Engineer: The target is thioredoxin from Bacteroidales: MVAADASAPLGKGLVKNGLPVIVDFSAEWCPPCRKLKPIFTELKGVYAGKVDFVTVNVDSMPELSQDFRVESIPALIYLNAEGEEIYRSVGFQTGEQIKSDISKYFSK

The starting antibody Fv, with heavy chain (HC) and light chain (LC) each numbered sequentially: VH: QVQLVQSGAEVKKPGASVKVSCKASGYTSTYSSLHWVRQAPGQGLEWMGETFPGYDYTTYNEKFKGKATMTRDTSTSTAYMELSSLRSEDTAVYYCTIDLGREPGLRYWGQGTLVTVSS VL: DIVMTQTPLSLSVTPGQPASISCRSSQSLVDSDGNTYLEWYLQKPGQSPKLLIYKVSNRASGVPDRFSGSGSGTGFTLKISRVEAEDVGVYYCFQDGYIPSTFGGGTKLEIK

Folding the sequences together gives this model.
């Protein structure tokens, strides 16, 4: 029988420097993913030192996307500093929407 | 095989509105995108915006925010673009076109819809 | 907005001779994954545009191998190794990696 209550958070390996992380699950064949990349790059600069931004290609890292149960892309998964998922969005999101979600879920 | 069939030519007076339709057949991919492109008489191509059918979301060229409204009806596989408060400079051919997602590029184009705005 | 500047504005080519069309973007089109969504289109007289090249150098299905694309960063070239009468029309470069997506101004190709 598995002792599931002692398991490390799924996203623990994605957390660096003790910062919360937004993980963008993406692929090259995905048009909304292409348009999200510049937005993600801009926000990475805006939130430097406060929120880390990581892009995962579902074709090169299929096991990671399976572990997070990513069934549709783009998907943005919000991890707290412990690597626990606290929120996710599926589909294209504007920079304003992402900033709003950061404020809501990553406050303090 | 994907085909895009657009509604017919329209002649409108300034101040009116027009709704151009684009019916897609053979188009089933959630990850494709549908774009609207205009071409004024004797001019080049101008990107107006893009819809992501699987996500009910639209990105607009800022130049056309407030002028164009892009919607869709999934039950009929039809996209629409409505132009409001028409002026003579809105006279153009309006195209719908699709990027299928598996490979980049606007691979399928509608035949174009001429909208003429005359005073 | 990314400005796409095409040169020349027009060219007149003897059948069988090569042609070259340039497109320059106002900023690098290389994204964070190293991809460049730079495309070339031909609009023949009275027709809808048709995709020729995607991602800088890939020919679309059914496009003759006399068409080739090249370039990186901000500078891109479409070459036709041997122009034929059916190649007449206006050529456009297009970037589709950044919002708003933008076309170049077009290059008209005519046969002498």
């Amino acid at each position: 029988m598995v002792a599931a209550d002692a398991s490390a958070p799924l996203g623990k390996g994605l957390v660096k420097n003790g910062l919360p992380v937004i993980v963008d699950f993406s692929a090259e064949w995905c048009p909304p993913c292409r348009k999200l990349k510049p937005i993600f790059t801009e926000l990475k600069g805006v939130y430097a030192g406060k929120v880390d931004f990581v892009t995962v290609n579902v074709d090169s890292m299929p096991e990671l996307s399976q572990d997070f149960r990513v069934e549709s892309i783009p998907a943005l998964i919000y991890l707290n500093a412990e690597g626990e998922e606290i929120y996710r969005s599926v589909g294209f999101q504007t920079g304003e929407q992402i900033k709003s979600d950061i404020s809501k879920y990553f406050s303090k | 095989q994907v085909q895009l069939v657009q509604s017919g030519a329209e002649v409108k007076k300034p101040g009116a509105s027009v709704k151009v339709s684009c019916k897609a057949s053979g188009y089933t991919s959630t990850y494709s995108s549908l774009h609207w492109v205009r071409q004024a008489p004797g001019q080049g191509l101008e990107w107006m915006g893009e819809t992501f059918p699987g996500y009910d979301y639209t990105t607009y060229n800022e130049k056309f925010k407030g002028k164009a409204t892009m919607t869709r009806d999934t039950s009929t596989s039809t996209a629409y673009m409505e132009l409001s408060s028409l002026r003579s400079e809105d006279t153009a051919v309006y195209y719908c076109t699709i990027d299928l997602g598996r490979e980049p590029g606007l691979r399928y184009w509608g035949q174009g819809t001429l909208v003429t705005v005359s005073s | 907005d990314i400005v796409m500047t095409q040169t020349p504005l027009s060219l007149s080519v003897t059948p069988g001779q090569p042609a070259s069309i340039s497109c320059r973007s106002s900023q690098s089109l290389v994204d964070s994954d190293g991809n460049t969504y730079l495309e070339w289109y031909l609009q023949k007289p009275g027709q809808s545009p048709k995709l020729l090249i995607y991602k800088v150098s890939n020919r679309a299905s059914g496009v003759p191998d006399r068409f080739s694309g090249s370039g990186s960063g901000t500078g891109f070239t479409l070459k036709i190794s041997r122009v034929e009468a059916e190649d007449v029309g206006v050529y456009y470069c297009f970037q589709d990696g950044y919002i708003p997506s933008t076309f170049g101004g077009g290059t008209k190709l005519e046969i002498k």

Analyst: All structures and outcomes here are computed rather than measured, with each substitution judged from a predicted interface.

Engineer: What does LC I99L do, in CDR-L3?

Analyst: The modelled interface is essentially unchanged. Leucine rests against target Lys35 and Phe92 just as isoleucine does, so the different branching seems tolerated in this setting. The starting design remains the baseline.

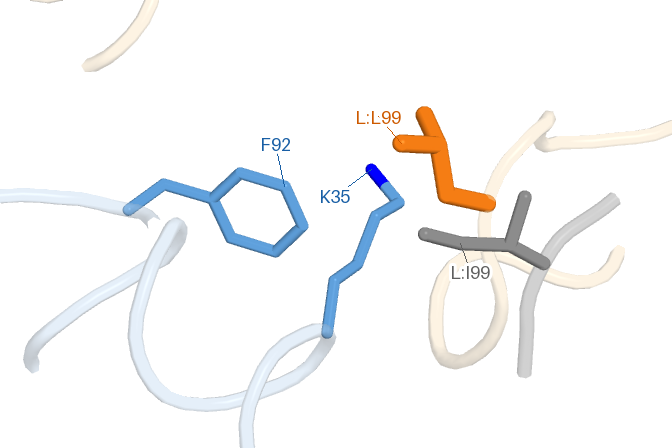
LC I99L beside target Lys35 and Phe92, with the old side chain gray, the new one orange and target residues blue. Dashes in these pictures mark polar contacts in a single prediction; the description keeps to bonds found in a majority of the models.

Engineer: And LC D33Y, in CDR-L1?

Analyst: It is strongly disfavored by the calculation. The aspartate lies against target Lys37 and forms a salt bridge with it. Tyrosine removes that charge and adds bulk, either of which could matter, but the variant cannot be placed reliably on the target.

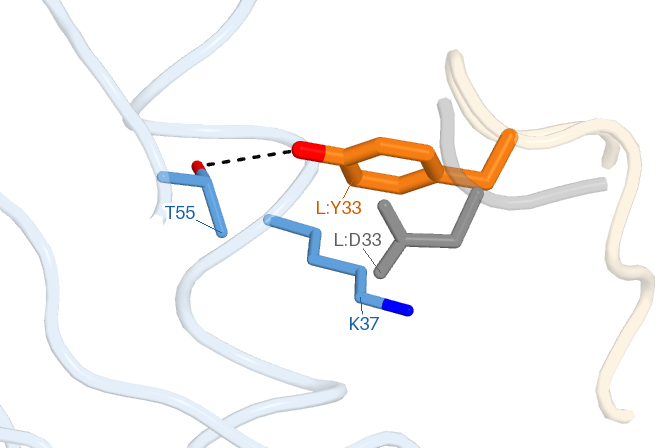
LC D33Y with target Lys37 and Thr55.

Engineer: What about LC Y37G, in the same loop?

Analyst: The modelled interface deteriorates sharply. The tyrosine lies against target Arg34, and aromatic rings make good partners for arginine's flat, charged end. Glycine presumably leaves that side chain unsupported, though the resulting binding geometry is uncertain.

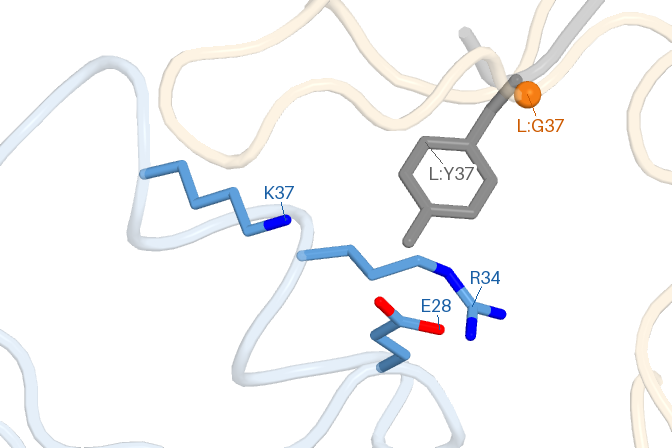
LC Y37G with target Glu28, Arg34 and Lys37.

Engineer: How does HC S33Y fare, in CDR-H1?

Analyst: It ranks far worse. The serine only grazes target Pro31, at the start of a helix. No dependable arrangement emerges with tyrosine, so my inference is that the gap is too small for a ring.

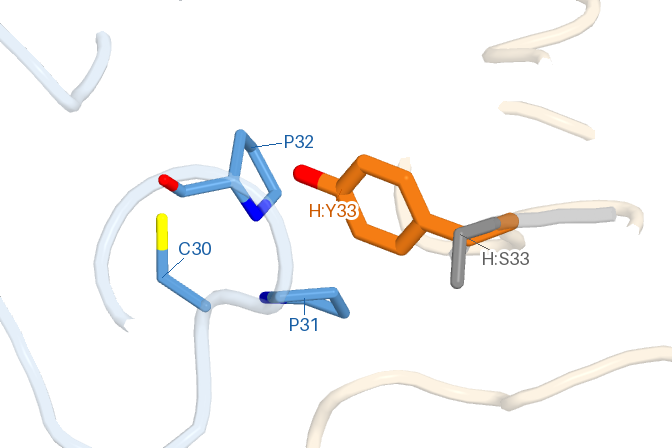
HC S33Y laid onto the baseline's pose, with target Cys30, Pro31 and Pro32.

Engineer: What happens with LC D96E, in CDR-L3?

Analyst: It is expected to reduce affinity greatly. The aspartate makes a salt bridge with target Lys35, whereas the glutamate variant has no well-defined docking. Since the charge is preserved, the extra methylene is the likely problem.

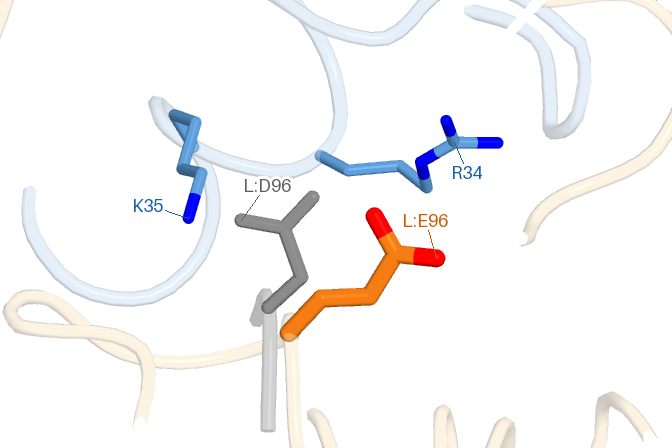
LC D96E with target Arg34 and Lys35.

Engineer: And HC G101L, in CDR-H3?

Analyst: That is computed to be highly unfavorable. The glycine hydrogen-bonds to target Arg34 through its backbone. Leucine may crowd this close approach or alter the loop's shape, but the model is too unsure of the complex to say which.

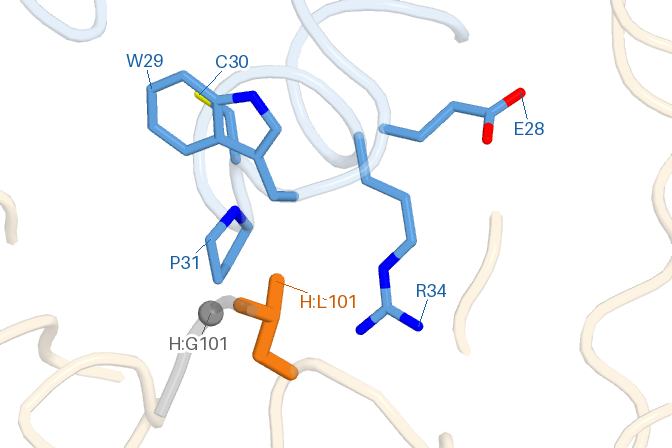
HC G101L with target Glu28, Trp29, Cys30, Pro31 and Arg34.

Engineer: What does LC Y37L give?

Analyst: It ranks worse, though less severely than glycine. Leucine still contacts target Arg34, but a branched aliphatic group probably supports the arginine less well than a flat ring. The baseline is still the starting design.

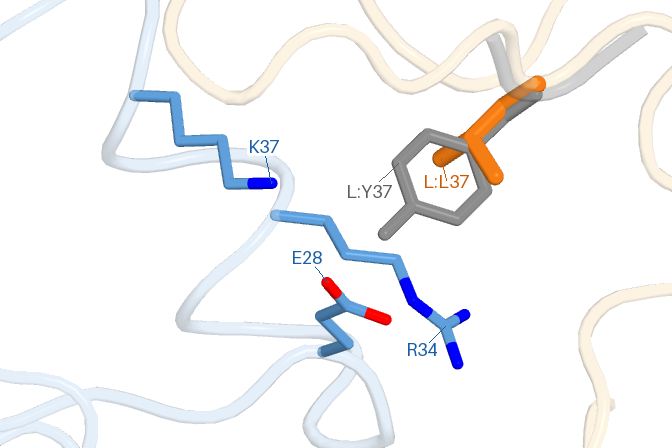
LC Y37L with target Glu28, Arg34 and Lys37.

Engineer: How about LC D96N?

Analyst: The modelled interface improves, and this variant becomes the baseline. The salt bridge to target Lys35 turns into a hydrogen bond, while HC Tyr55 loses contact with target Pro74. Asparagine keeps aspartate's length without its charge. HC Glu50 already pairs with that lysine, so a neutral partner may suit it better than another acid nearby.

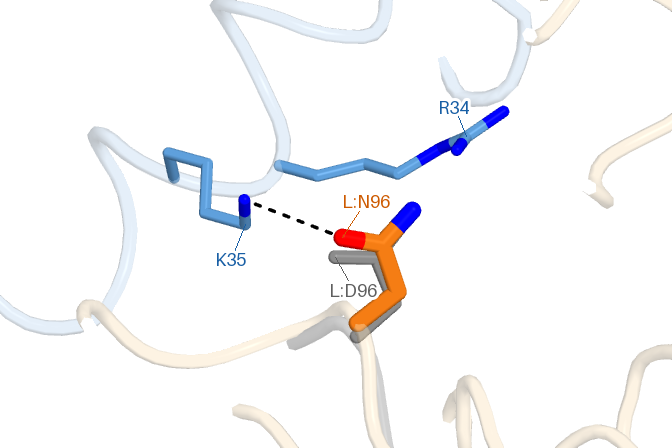
LC D96N with target Arg34 and Lys35.

Engineer: What is the effect of HC D99E, in CDR-H3?

Analyst: The variant ranks far worse, even though glutamate keeps the salt bridge to target Arg34. Elsewhere, HC Tyr31 loses its contact and backbone hydrogen bond with target Ile73, and HC Tyr55 leaves target Gly91. Accommodating the longer acid may shift how the heavy chain sits.

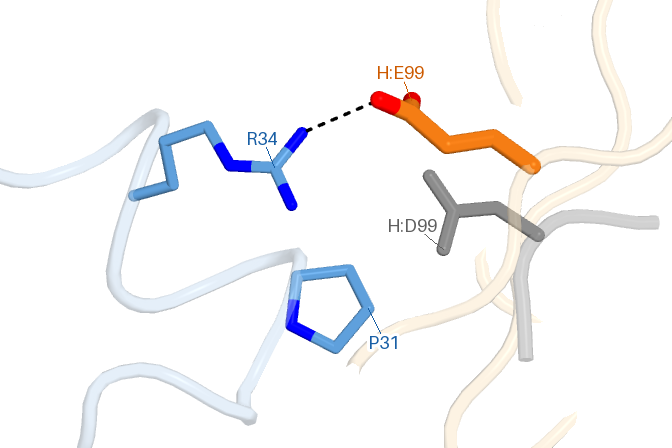
HC D99E with target Pro31 and Arg34.

Engineer: And LC I99V?

Analyst: It is disfavored by the calculation. Valine still touches target Lys35 but no longer reaches target Phe92. Being a carbon shorter, it seems unable to span the two, so isoleucine stays.

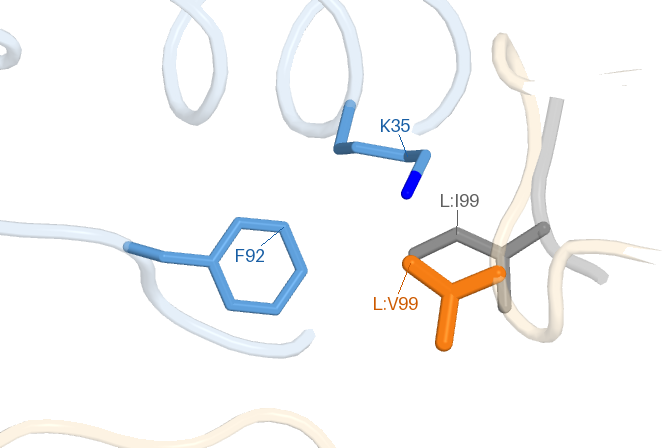
LC I99V with target Lys35 and Phe92.

Engineer: What about LC G97L, in CDR-L3?

Analyst: It ranks about level with the baseline and is not kept. Glycine only skims target Arg34, Lys35 and Pro38, whereas leucine settles against Arg34 and Pro38. HC Tyr55 also gains target Pro32 but loses target Gly91, and HC Tyr31 lets go of target Ile73. The gains and losses plausibly cancel.

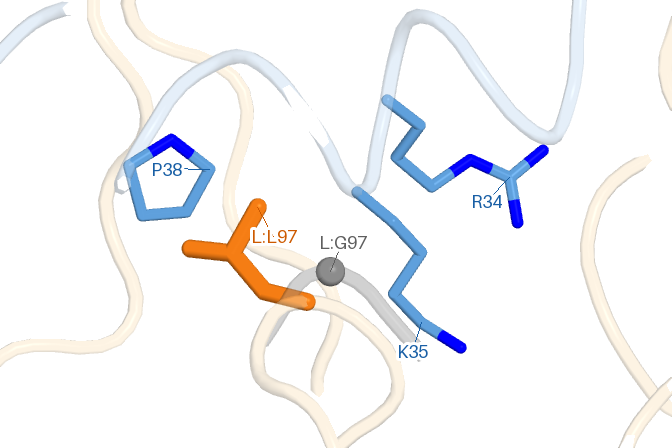
LC G97L with target Arg34, Lys35 and Pro38.

Engineer: How does LC N96R do?

Analyst: A large drop in affinity is predicted. Asparagine's hydrogen bond to target Lys35 has no clear replacement, since the variant's placement is unreliable. Arginine would bring a long, positive side chain close to target Arg34 and Lys35, inviting both crowding and repulsion.

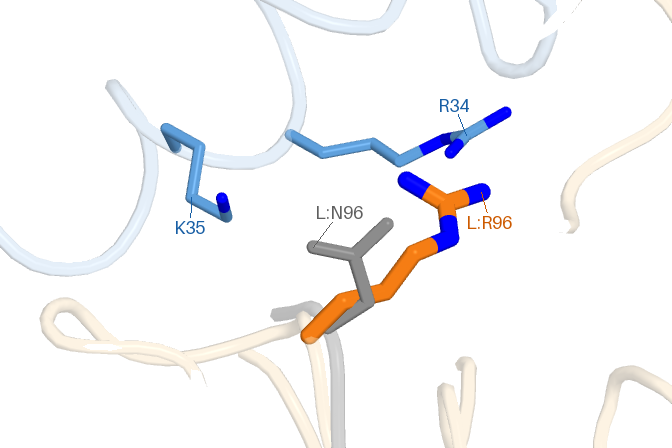
LC N96R laid onto the baseline's pose, with target Arg34 and Lys35.

Engineer: And LC D31T, in CDR-L1?

Analyst: The modelled interface deteriorates badly. The aspartate forms a salt bridge with target Lys37, and with threonine the model finds no trustworthy complex. Lost charge near the lysine could be responsible, as could a branched side chain disturbing the loop.

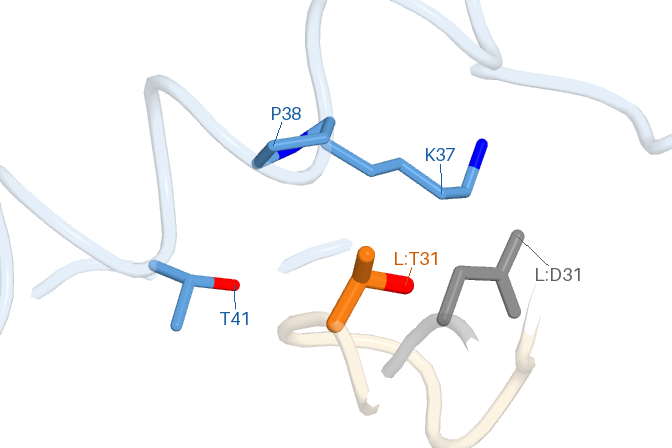
LC D31T with target Lys37, Pro38 and Thr41.

Engineer: What comes of HC G101D?

Analyst: It is computed to be unfavorable. The backbone hydrogen bond to target Arg34 disappears, and the aspartate only brushes that arginine and target Trp29, forming no salt bridge. Together with the leucine result, this suggests that the loop needs glycine's small size or flexibility here.

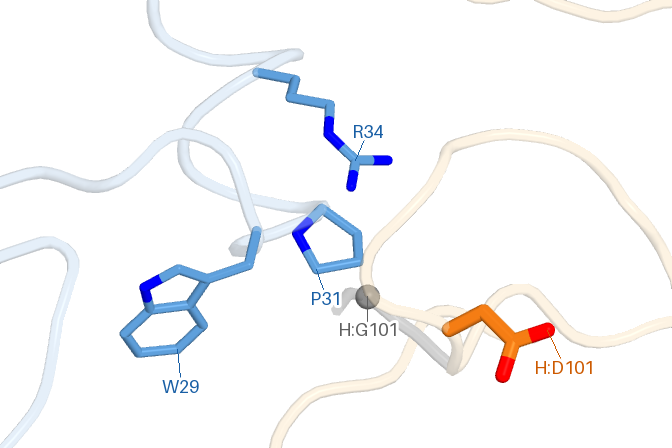
HC G101D with target Trp29, Pro31 and Arg34.

Engineer: What does LC Y37W do?

Analyst: It is expected to enhance affinity, and it joins LC D96N in the baseline. Tryptophan lies against target Arg34 as tyrosine did, and its broader ring probably covers the arginine better, consistent with the glycine and leucine results. HC Tyr31 gains contact with target Cys30, and LC Asn35 with target Glu28. Meanwhile, HC Pro104 leaves target Arg34 and LC Asp31 loses its salt bridge to target Lys37, so that bridge alone may not explain why threonine fares poorly there.

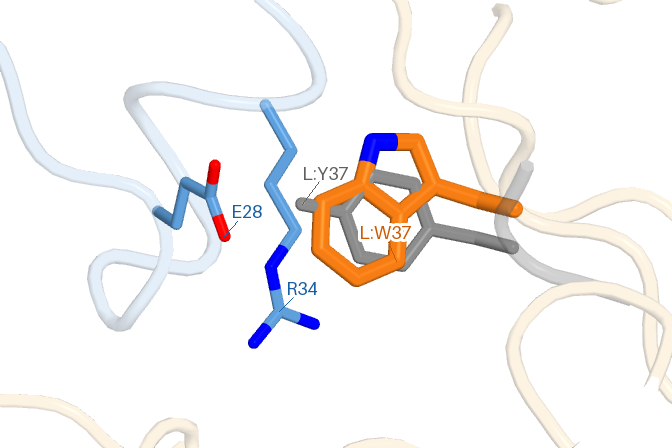
LC Y37W with target Glu28 and Arg34.

Engineer: With that tryptophan present, how does HC D99E fare?

Analyst: It ranks worse, by less than before. The salt bridge to target Arg34 again survives, but HC Gly101 loses its backbone hydrogen bond to that arginine. HC Tyr31 also loses its contact with target Cys30 and its hydrogen bond to target Ser72. In both settings, the longer acid appears to keep its own pairing at the expense of others.

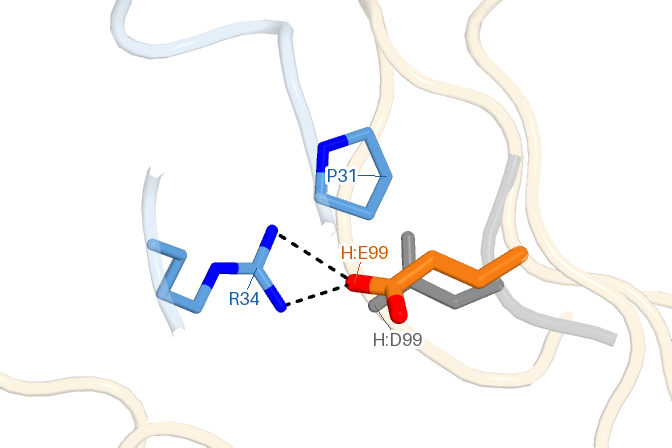
HC D99E with target Pro31 and Arg34.

Engineer: And LC I99L on this baseline?

Analyst: This time the calculation disfavors it. Leucine keeps target Phe92 but loses target Lys35, and HC Tyr31 slips away from target Cys30. The intervening substitutions may have changed the fit enough for branching to matter, so a neutral swap in one design need not be neutral in another.

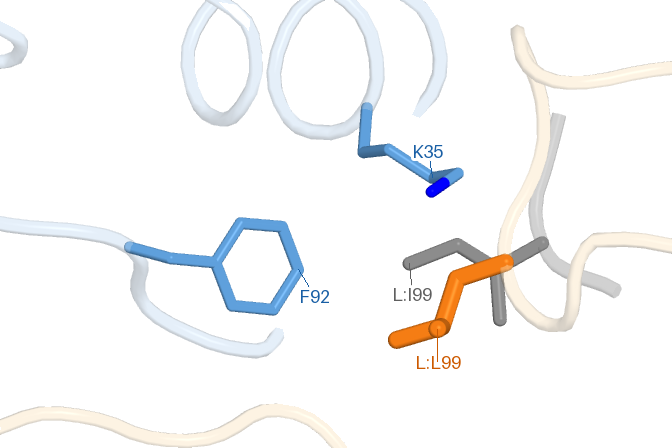
LC I99L with target Lys35 and Phe92.

Engineer: What about LC G97L in this setting?

Analyst: There is no appreciable change in rank, so glycine stays. Leucine again makes fuller contact with target Arg34 and Pro38, and LC Asp31 regains its salt bridge to target Lys37. However, HC Gly101 loses its hydrogen bond to target Arg34, and LC Asp33 no longer lies closely against target Lys37. Filling this space seems only to trade contacts.

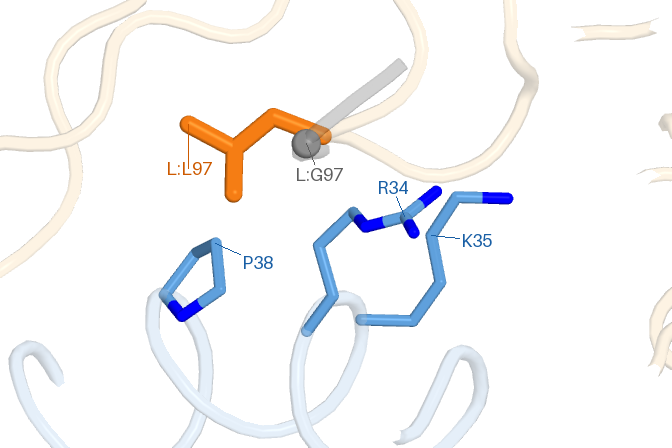
LC G97L with target Arg34, Lys35 and Pro38.

Engineer: Which design is best overall?

Analyst: The one carrying LC Y37W/D96N, which ranks far better than the start and has a confidently predicted interface: VH: QVQLVQSGAEVKKPGASVKVSCKASGYTSTYSSLHWVRQAPGQGLEWMGETFPGYDYTTYNEKFKGKATMTRDTSTSTAYMELSSLRSEDTAVYYCTIDLGREPGLRYWGQGTLVTVSS VL: DIVMTQTPLSLSVTPGQPASISCRSSQSLVDSDGNTWLEWYLQKPGQSPKLLIYKVSNRASGVPDRFSGSGSGTGFTLKISRVEAEDVGVYYCFQNGYIPSTFGGGTKLEIK

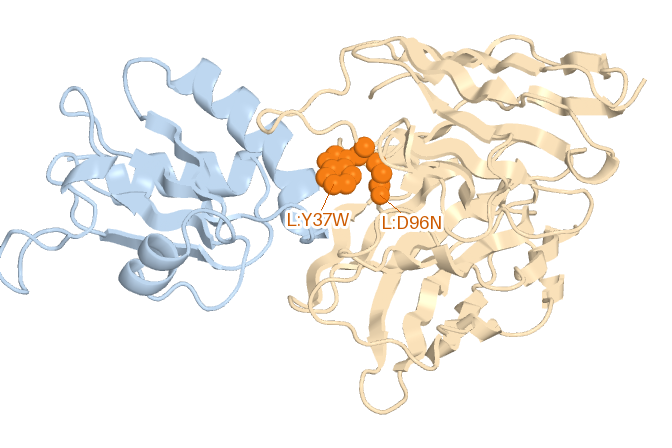
The whole final complex, with the target pale blue, the binder pale orange and the side chains that differ from the start as orange spheres.

Engineer: What does this target want from a binder?

Analyst: The predictions favor closely fitted partners for the basic residues on one target helix. For target Arg34, they favor a broad aromatic ring at LC 37, tryptophan above tyrosine, together with a short acid at HC 99 and glycine's backbone at HC 101. For target Lys35, they favor a short, neutral hydrogen-bonding residue at LC 96, alongside HC Glu50 and LC Ser101. Isoleucine at LC 99 best spans target Lys35 and Phe92, and aspartates at LC 31 and 33 are preferred beside target Lys37.

Aromatic residues cover much of the remaining site in the final model, although no variant tests them. HC Tyr31 meets target Trp29, Cys30, Ser72 and Ile73, while HC Tyr55 meets target Ser72, Val90 and Gly91. HC Phe52 lies against target Pro31, Pro32, Lys35 and Phe92, with HC Tyr57 also on Phe92.

The calculations argue against longer side chains at HC 99 and LC 96, even with the charge preserved, and against arginine at LC 96. They also disfavor bulk at HC 33, replacing glycine at HC 101, and shrinking LC 37 or LC 99. Leucine at LC 97 adds contact without a predicted benefit, so a new contact is best judged together with what it displaces.